# Side-chain changes in a minibinder against ribonuclease VapC

The starting design is a 75-residue minibinder that lays two helices against the bacterial ribonuclease VapC. All structures and binding outcomes here are computed from models of the two proteins together, not measured.

Target sequence: MTVVVDASVVVAALVDAGSAGTWAEDLLQSEPLAAPHLMPVEAANIVRRAAIAGDISTDVAALAHMDLVTLPVELFPYEPFAPRVWELHRNLTAYEAWYVSLAEALGASLATLDGRLRRSSGPRCRFLAPANRPSRRPKAQ

Starting design: MTLEERIEYVSARMRRIEEAIEELQEELKSGLASEEDIKRIFRSIKELRELHARLFSQREELKEELEEERRRTGQ

Folding the sequences together gives this model.
């Protein structure tokens, strides 16, 4: 089944040597992927910020960006989802609402490492996350 | 993706990491790296090796799955 992937999951697959990276990598390769057109830009910015903050080396960041560009994912434009995004705007950022709206329209789960988004009110899609209890993640923003 | 395709995808990522490590090792061996560059290089190699180890483990799991699939299908 198609899975909508947010930037946090993609970045984990690309740079995280731990269990979140393992989970994310397995997900990206086992399912057809969809995302908003914004996703690669968000992922690139997360990688950029992590490199500037010293959380990952510039060499890891450069390889991550190369791999991001070649990731097979179907990208969707904003306009078809705008009405649902606006219904959600009081609870979610427009970025978050775009991912949620896409997942709802496709009847797909939304994969995310963001516990706050998973517990938010408003979304009508299912979420995918690692089986382990949420733990603190390195902050990329 | 099939198991074979997933193995090849992980292998390609591992090769790019291996090439990056080799380039950094050559920079160290040149004797021309500054003290700051040497610290950067060691950190980069460490991080690249950690990611490589994760991918190696995932690839070994995929290879085991492929072997088991072949045993069940008689191939």
């Amino acid at each position: 089944m198609t899975v909508v992937v947010d930037a946090s999951v993609v970045v984990a697959a690309l740079v995280d040597a731990g269990s979140a990276g393992t989970w994310a990598e397995d997900l990206l390769q086992s399912e057809p992927l969809a995302a908003p057109h914004l996703m690669p830009v968000e992922a690139a910015n997360i990688v950029r910020r992590a490199a500037i903050a010293g959380d990952i080396s510039t060499d890891v960041a450069a390889l991550a960006h190369m791999d991001l560009v070649t990731l097979p994912v179907e990208l969707f434009p904003y306009e078809p989802f705008a009405p649902r995004v606006w219904e959600l705007h009081r609870n979610l950022t427009a970025y978050e609402a775009w991912y949620v709206s896409l997942a709802e329209a496709l009847g797909a789960s939304l994969a995310t490492l963001d516990g706050r988004l998973r517990r938010s009110s408003g979304p009508r899609c299912r979420f995918l996350a690692p089986a382990n209890r949420p733990s603190r993640r390195p902050k990329a923003q | 993706m099939t198991l074979e395709e997933r193995i090849e995808y992980v292998s390609a990522r591992m090769r790019r990491i291996e090439e990056a490590i080799e380039e950094l090792q050559e920079e160290l061996k040149s004797g021309l790296a500054s003290e700051e560059d040497i610290k950067r290089i060691f950190r980069s190699i460490k991080e690249l090796r950690e990611l490589h180890a994760r991918l190696f483990s995932q690839r070994e799991e995929l290879k085991e799955e492929l072997e088991e699939e072949r045993r069940r299908t008689g191939q």

The binder's first helix offers arginines to the target's acidic Glu25 and Asp67. Its second helix runs from the target's Gly54 to Val60 segment across to the region around Ala17 and Thr22. Each variant alters the binder and is compared with the working design, the best one so far.

## 1. Ser44 to Tyr

Q: Binder Ser44, in the second helix, sits against target Asp59 and hydrogen-bonds to it. True or false: changing it to Tyr weakens binding.

A: True, predicted binding is far weaker, and the variant finds no reliable placement on the target. The ring is probably too large for a space that suits serine. Ser44 stays.

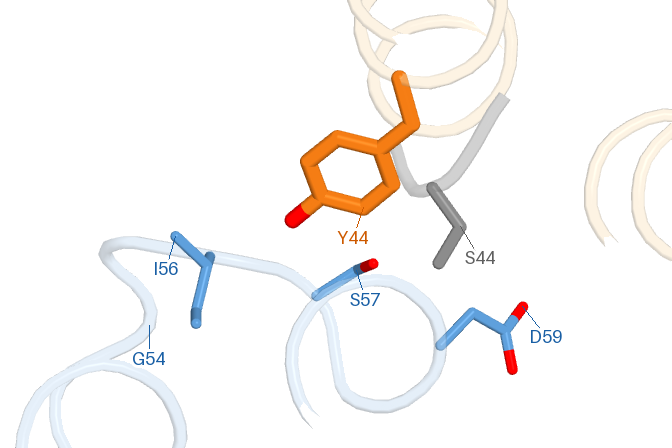
Ser44 to Tyr, with the old side chain in gray, the new in orange, and target Gly54, Ile56, Ser57 and Asp59 in blue. The close-ups each come from a single predicted structure, whose polar contacts are dashed; the text follows the consensus of the predictions, so the two can differ.

## 2. Leu3 to Ile

Q: Binder Leu3, early in the first helix, has no lasting contact with the target. Is changing it to Ile neutral?

A: Yes, it is predicted to be neutral. Isoleucine also stays off the target, which likely explains the result. The change is not kept.

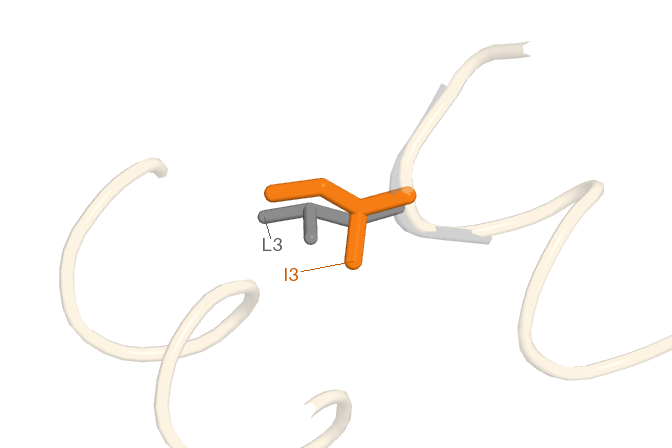
Leu3 to Ile, with no target residue near enough to draw.

## 3. Arg13 to Met

Q: From the first helix, binder Arg13 forms salt bridges with target Glu25 and Asp67, hydrogen-bonds to the backbone of Ala13 and Leu14, and rests on Leu14. Does changing it to Met strengthen binding?

A: No, modelled binding gets far weaker, with no dependable docking position. Methionine is long but can supply neither the charge nor the hydrogen-bond donors that this site appears to need. Arg13 stays.

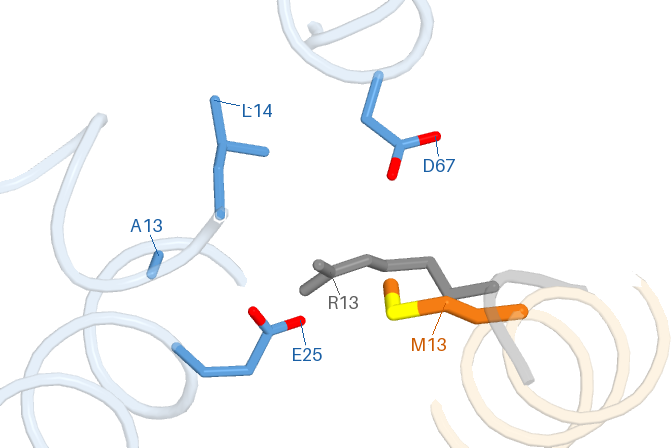
Arg13 to Met, overlaid on the earlier design's pose, with target Ala13, Leu14, Glu25 and Asp67.

## 4. Arg16 to Asn, Glu47 to Leu, Leu55 to Glu

Q: Binder Arg16 pairs with target Asp67, binder Glu47 lies against target Ile56 and hydrogen-bonds to Ser57, and binder Leu55 grazes target Glu25. Does binding survive their change to Asn, Leu and Glu intact?

A: No, it is predicted to weaken. Asn16 loses the salt bridge, Leu47 touches target Ile56 and Val60 without hydrogen bonds, and Glu55 puts a negative charge beside target Glu25. Binder Gln58 also loses contacts, although Ser44 and Leu51 gain some. Any of the three changes could be responsible, and none is kept.

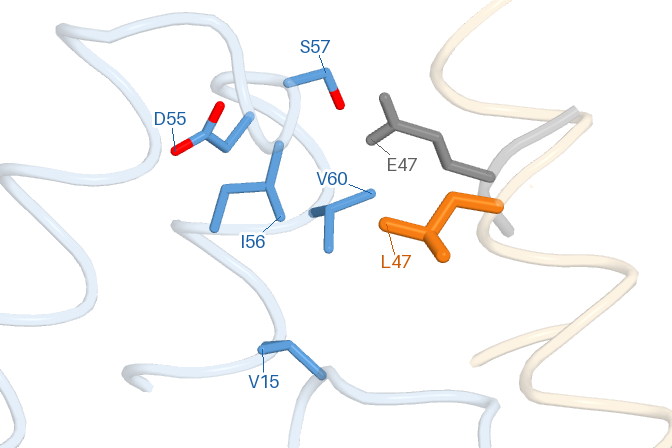
Glu47 to Leu, with target Val15, Ile56, Ser57 and Val60.

## 5. Met1 to Arg

Q: Met1, at the binder's tip, rests against target Gln29. How does changing it to Arg alter recognition of the target?

A: Predicted recognition improves greatly. Arg1 still lies on Gln29, while binder Arg43 gains a contact with target Ser57 and binder Ser44 a hydrogen bond to it. The local contacts do not explain so large a gain, though a positive charge may suit the neighborhood of target Glu31. This becomes the working design.

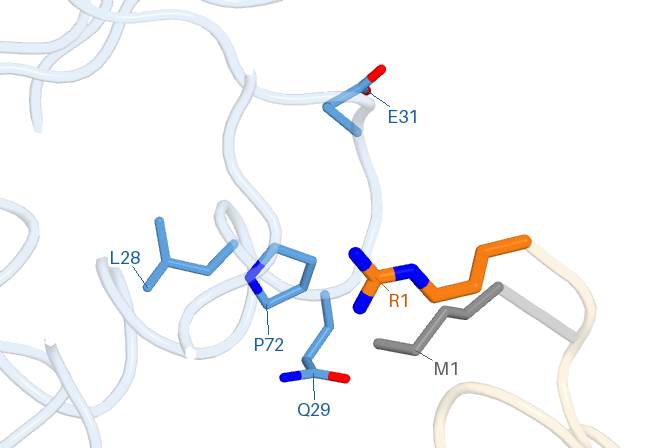
Met1 to Arg, with target Leu28, Gln29, Glu31 and Pro72.

## 6. Arg1 to Lys, Arg16 to Leu, Glu47 to Lys

Q: Binder Arg1 touches target Gln29, binder Arg16 pairs with target Asp67, and binder Glu47 meets target Ile56, Ser57 and Val60. True or false: changing them to Lys, Leu and Lys weakens binding.

A: True, computed binding is far weaker, and no trustworthy complex emerges. Leu16 cannot form a salt bridge and Lys47 reverses a charge, both plausible causes that this variant cannot separate. The working design stands.

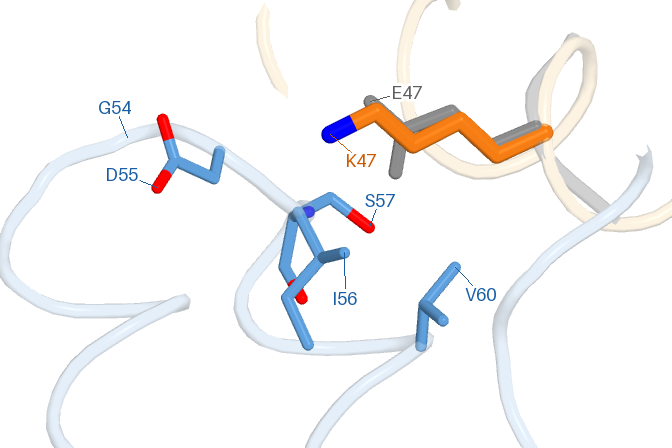
Glu47 to Lys, overlaid on the earlier design's pose, with target Asp55, Ile56, Ser57 and Val60.

## 7. Arg6 to Glu, Leu24 to Tyr, Glu47 to Asp

Q: Binder Arg6 lies along target Gln29 and Ser30, binder Leu24 touches target Asp59, and binder Glu47 hydrogen-bonds to target Ser57. Is changing them to Glu, Tyr and Asp neutral?

A: No, it is predicted to be highly detrimental, leaving the binder's position uncertain. Glu6 may be repelled by the acidic surface, Tyr24 may crowd it, or Asp47 may fall short of its partner. All three are dropped.

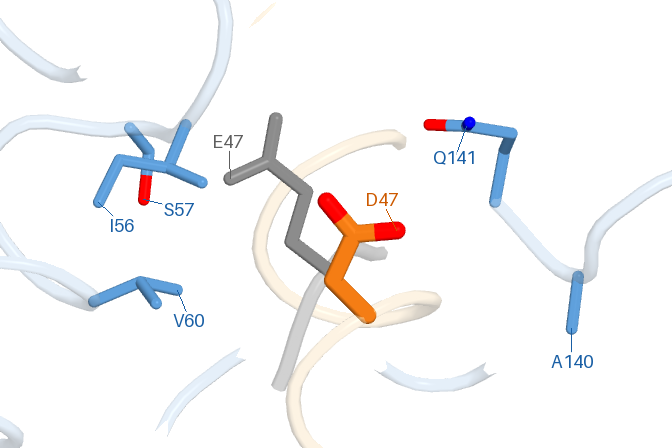
Glu47 to Asp, with target Ile56, Ser57 and Val60.

## 8. Ile17 to Met

Q: Binder Ile17, in the first helix, only brushes target Leu63. Does changing it to Met strengthen binding?

A: No, predicted binding gets weaker. Met17 brushes Leu63 just as lightly, and binder Arg43 loses touch with target Ser57. The contacts at position 17 offer no clear explanation. Ile17 stays.

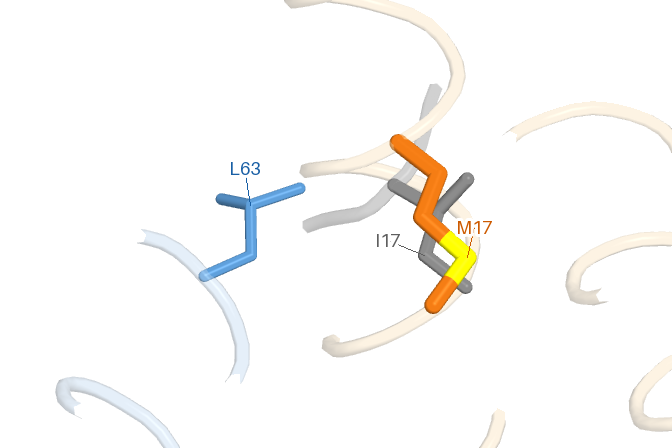
Ile17 to Met, with target Leu63.

## 9. Arg40 to Leu

Q: Binder Arg40, in the second helix, forms a salt bridge with target Asp59. Does binding survive its change to Leu intact?

A: No, it weakens in the model. Leu40 makes no lasting contact, and binder Arg43 and Ser44 both let go of target Ser57. The salt bridge probably helps seat this part of the helix. Arg40 stays.

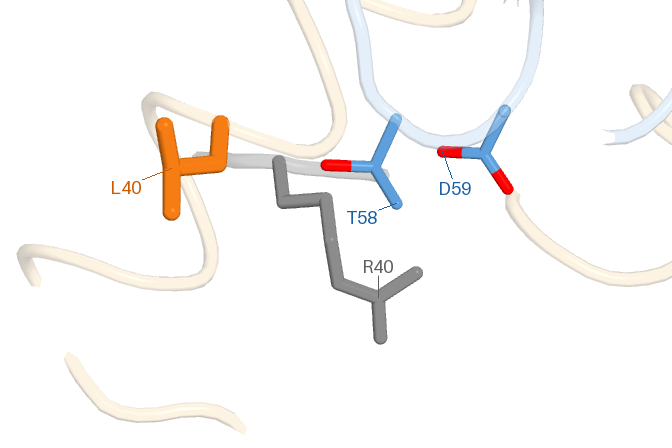
Arg40 to Leu, with target Thr58 and Asp59.

## 10. Leu48 to Phe

Q: Binder Leu48, in the second helix, sits against target Val60. How does changing it to Phe alter recognition?

A: Predicted recognition improves. Phe48 keeps that contact and also reaches target Asp59 and Leu63, so the broader ring likely covers this partly hydrophobic patch more fully. Phe48 joins Arg1 in the working design.

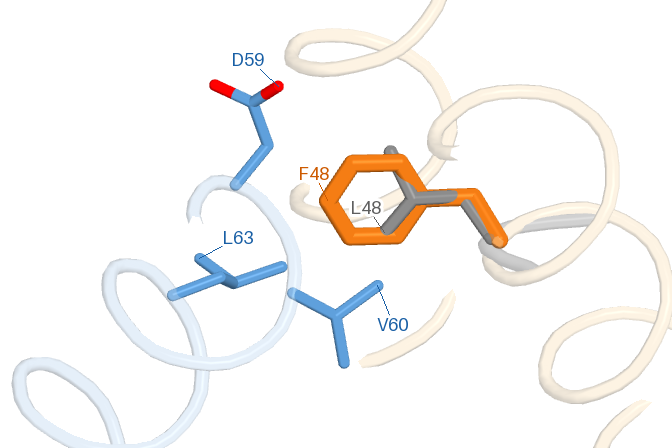
Leu48 to Phe, with target Asp59, Val60 and Leu63.

## 11. Ile17 to Phe, Ser44 to Arg, Arg54 to Lys

Q: Binder Ile17 grazes target Leu63, and binder Ser44 hydrogen-bonds to target Ser57 and Asp59. Binder Arg54 pairs with target Glu25 and bonds to the backbone of Ala12, Ala13, Asp16 and Gly21. True or false: changing them to Phe, Arg and Lys weakens binding.

A: True, binding is expected to be far weaker, with no convincing fit. Arg44 may be too bulky, as tyrosine seemed to be, and lysine is unlikely to reproduce Arg54's spread of hydrogen bonds. No single cause is isolated, and nothing is kept.

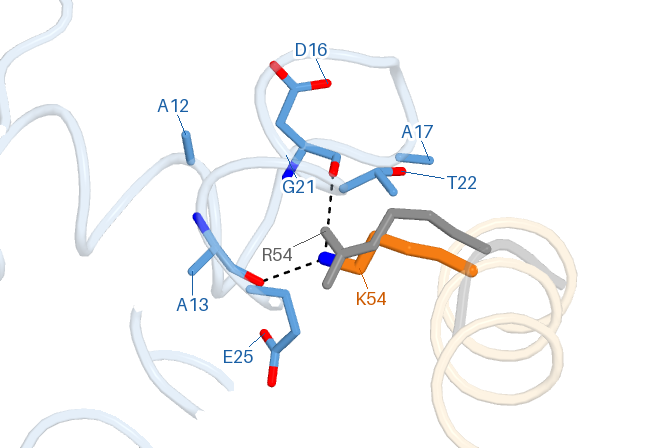
Arg54 to Lys, with target Ala12, Ala13, Asp16, Gly21 and Glu25.

## 12. Arg6 to Ala, Leu51 to Glu, Gln58 to Lys

Q: Binder Arg6 touches target Gln29 and Ser30, binder Leu51 rests on target Val15, and binder Gln58 hydrogen-bonds to target Thr22 and Asp26. Is changing them to Ala, Glu and Lys neutral?

A: No, predicted binding suffers greatly, and the binder cannot be placed reliably. A charge against hydrophobic Val15 may be costly, as may shortening Arg6 or disturbing Gln58's bonds. The working design is unchanged.

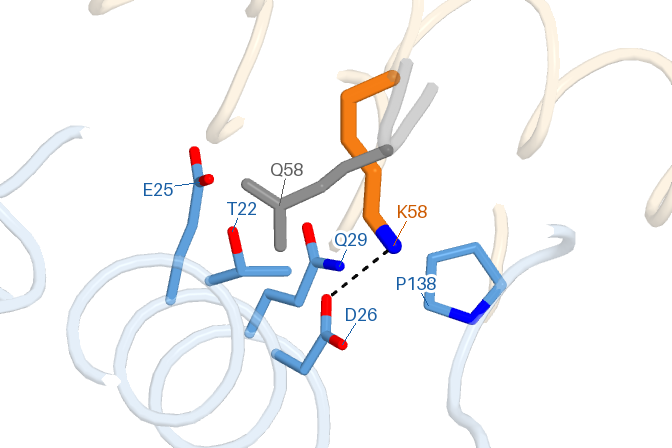
Gln58 to Lys, with target Thr22, Glu25, Asp26 and Gln29.

## 13. Val10 to Leu, Arg43 to Lys, Glu47 to Gln

Q: Binder Val10 just reaches target Glu25, binder Arg43 bonds to the backbone of target Gly54, and binder Glu47 holds target Ile56 and Ser57. Does changing them to Leu, Lys and Gln strengthen binding?

A: Yes, it strengthens predicted binding. Leu10 settles against Glu25, and Lys43 keeps the arginine's contacts. Gln47 gives up the bond to the Ser57 side chain but bonds to the backbone of both target Asp55 and Ser57, probably because an amide can donate as well as accept. Binder Arg6 also gains a bond to the backbone of target Gln29. The credit cannot be divided, and all three changes enter the working design.

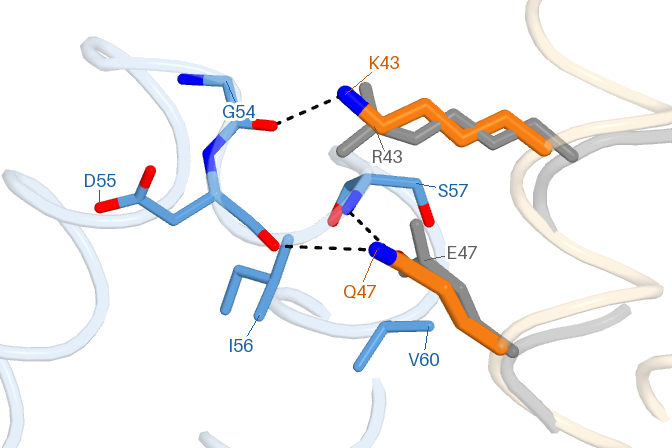
Glu47 to Gln and Arg43 to Lys, with target Gly54, Asp55, Ile56 and Ser57.

## 14. Tyr9 to Ala

Q: Binder Tyr9, in the first helix, leans on target Gln29. Does binding survive its change to Ala intact?

A: Yes, predicted binding is essentially intact. Ala9 hardly reaches Gln29, and binder Arg13 no longer rests on target Leu14, so the ring seems to contribute little. The working design keeps Tyr9.

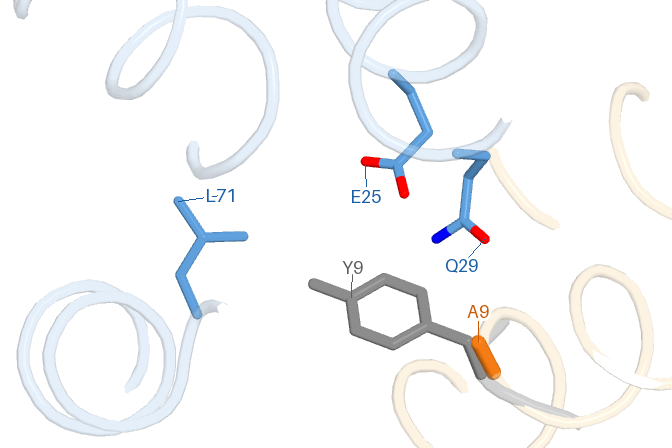
Tyr9 to Ala, with target Glu25, Gln29 and Leu71.

## 15. Tyr9 to Phe

Q: How does changing the same Tyr9, against target Gln29, to Phe alter recognition?

A: Modelled recognition is about the same. Phe9 keeps the contact, while binder Arg16 slips off target Leu63. As with alanine, the result suggests a tolerant position. Tyr9 stays.

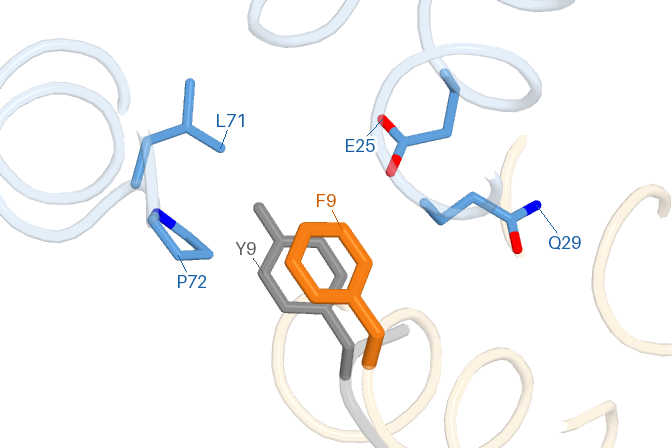
Tyr9 to Phe, with target Glu25, Gln29, Leu71 and Pro72.

## 16. Arg1 to Lys

Q: Binder Arg1 now lies on target Gln29 and hydrogen-bonds to the backbone of Leu28. True or false: changing it to Lys weakens binding.

A: False; predicted binding barely shifts. Lys1 only skims target Leu28, Gln29 and Pro72, suggesting that positive charge matters more here than specific contacts. It also points toward the other two changes as the trouble in variant 6. Arg1 stays.

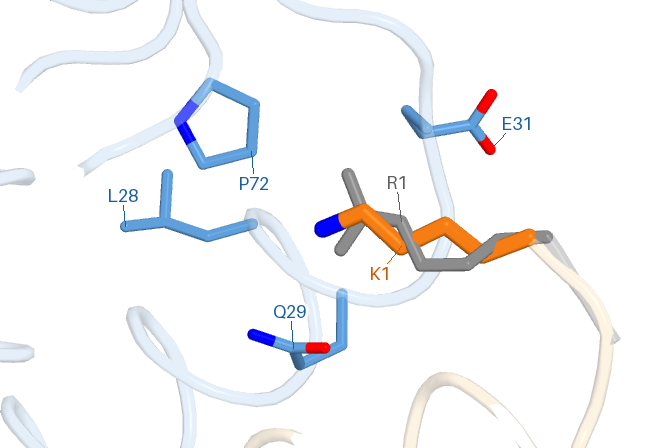
Arg1 to Lys, with target Leu28, Gln29, Glu31 and Pro72.

## What this target wants from a binder

The best design is variant 13, predicted to bind far better than the start and with a confidently modelled interface. It carries Met1 to Arg, Val10 to Leu, Arg43 to Lys, Glu47 to Gln and Leu48 to Phe.

Final design: RTLEERIEYLSARMRRIEEAIEELQEELKSGLASEEDIKRIFKSIKQFRELHARLFSQREELKEELEEERRRTGQ

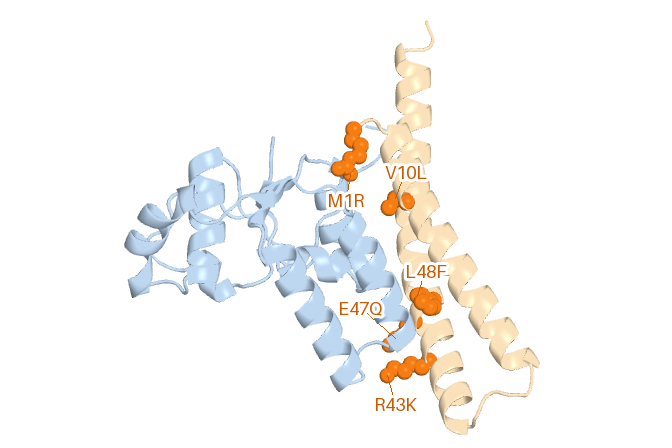
The final complex, with the target in pale blue, the binder in pale orange and side chains that differ from the start as orange spheres.

The predictions favor positive side chains facing the target's acidic residues. Binder Arg13, between target Glu25 and Asp67, and binder Arg40, at target Asp59, each matter individually. Binder Arg16 and Arg54 appear to play similar roles, though they change only alongside other residues. Binder position 1 does well with either Arg or Lys.

Along the target's Gly54 to Leu63 stretch, the models favor a small hydrogen-bonding Ser at binder position 44 and an aromatic Phe at 48. Binder Leu10, Lys43 and Gln47 are favored as a set, while positions 3 and 9 tolerate the changes tried.

The predictions argue against replacing binder Arg13 or Arg40 with hydrophobic residues, adding bulk at 44, or putting Met at 17. Less certainly, since the evidence comes from combined changes, they discourage acidic side chains at binder positions 6, 51 and 55.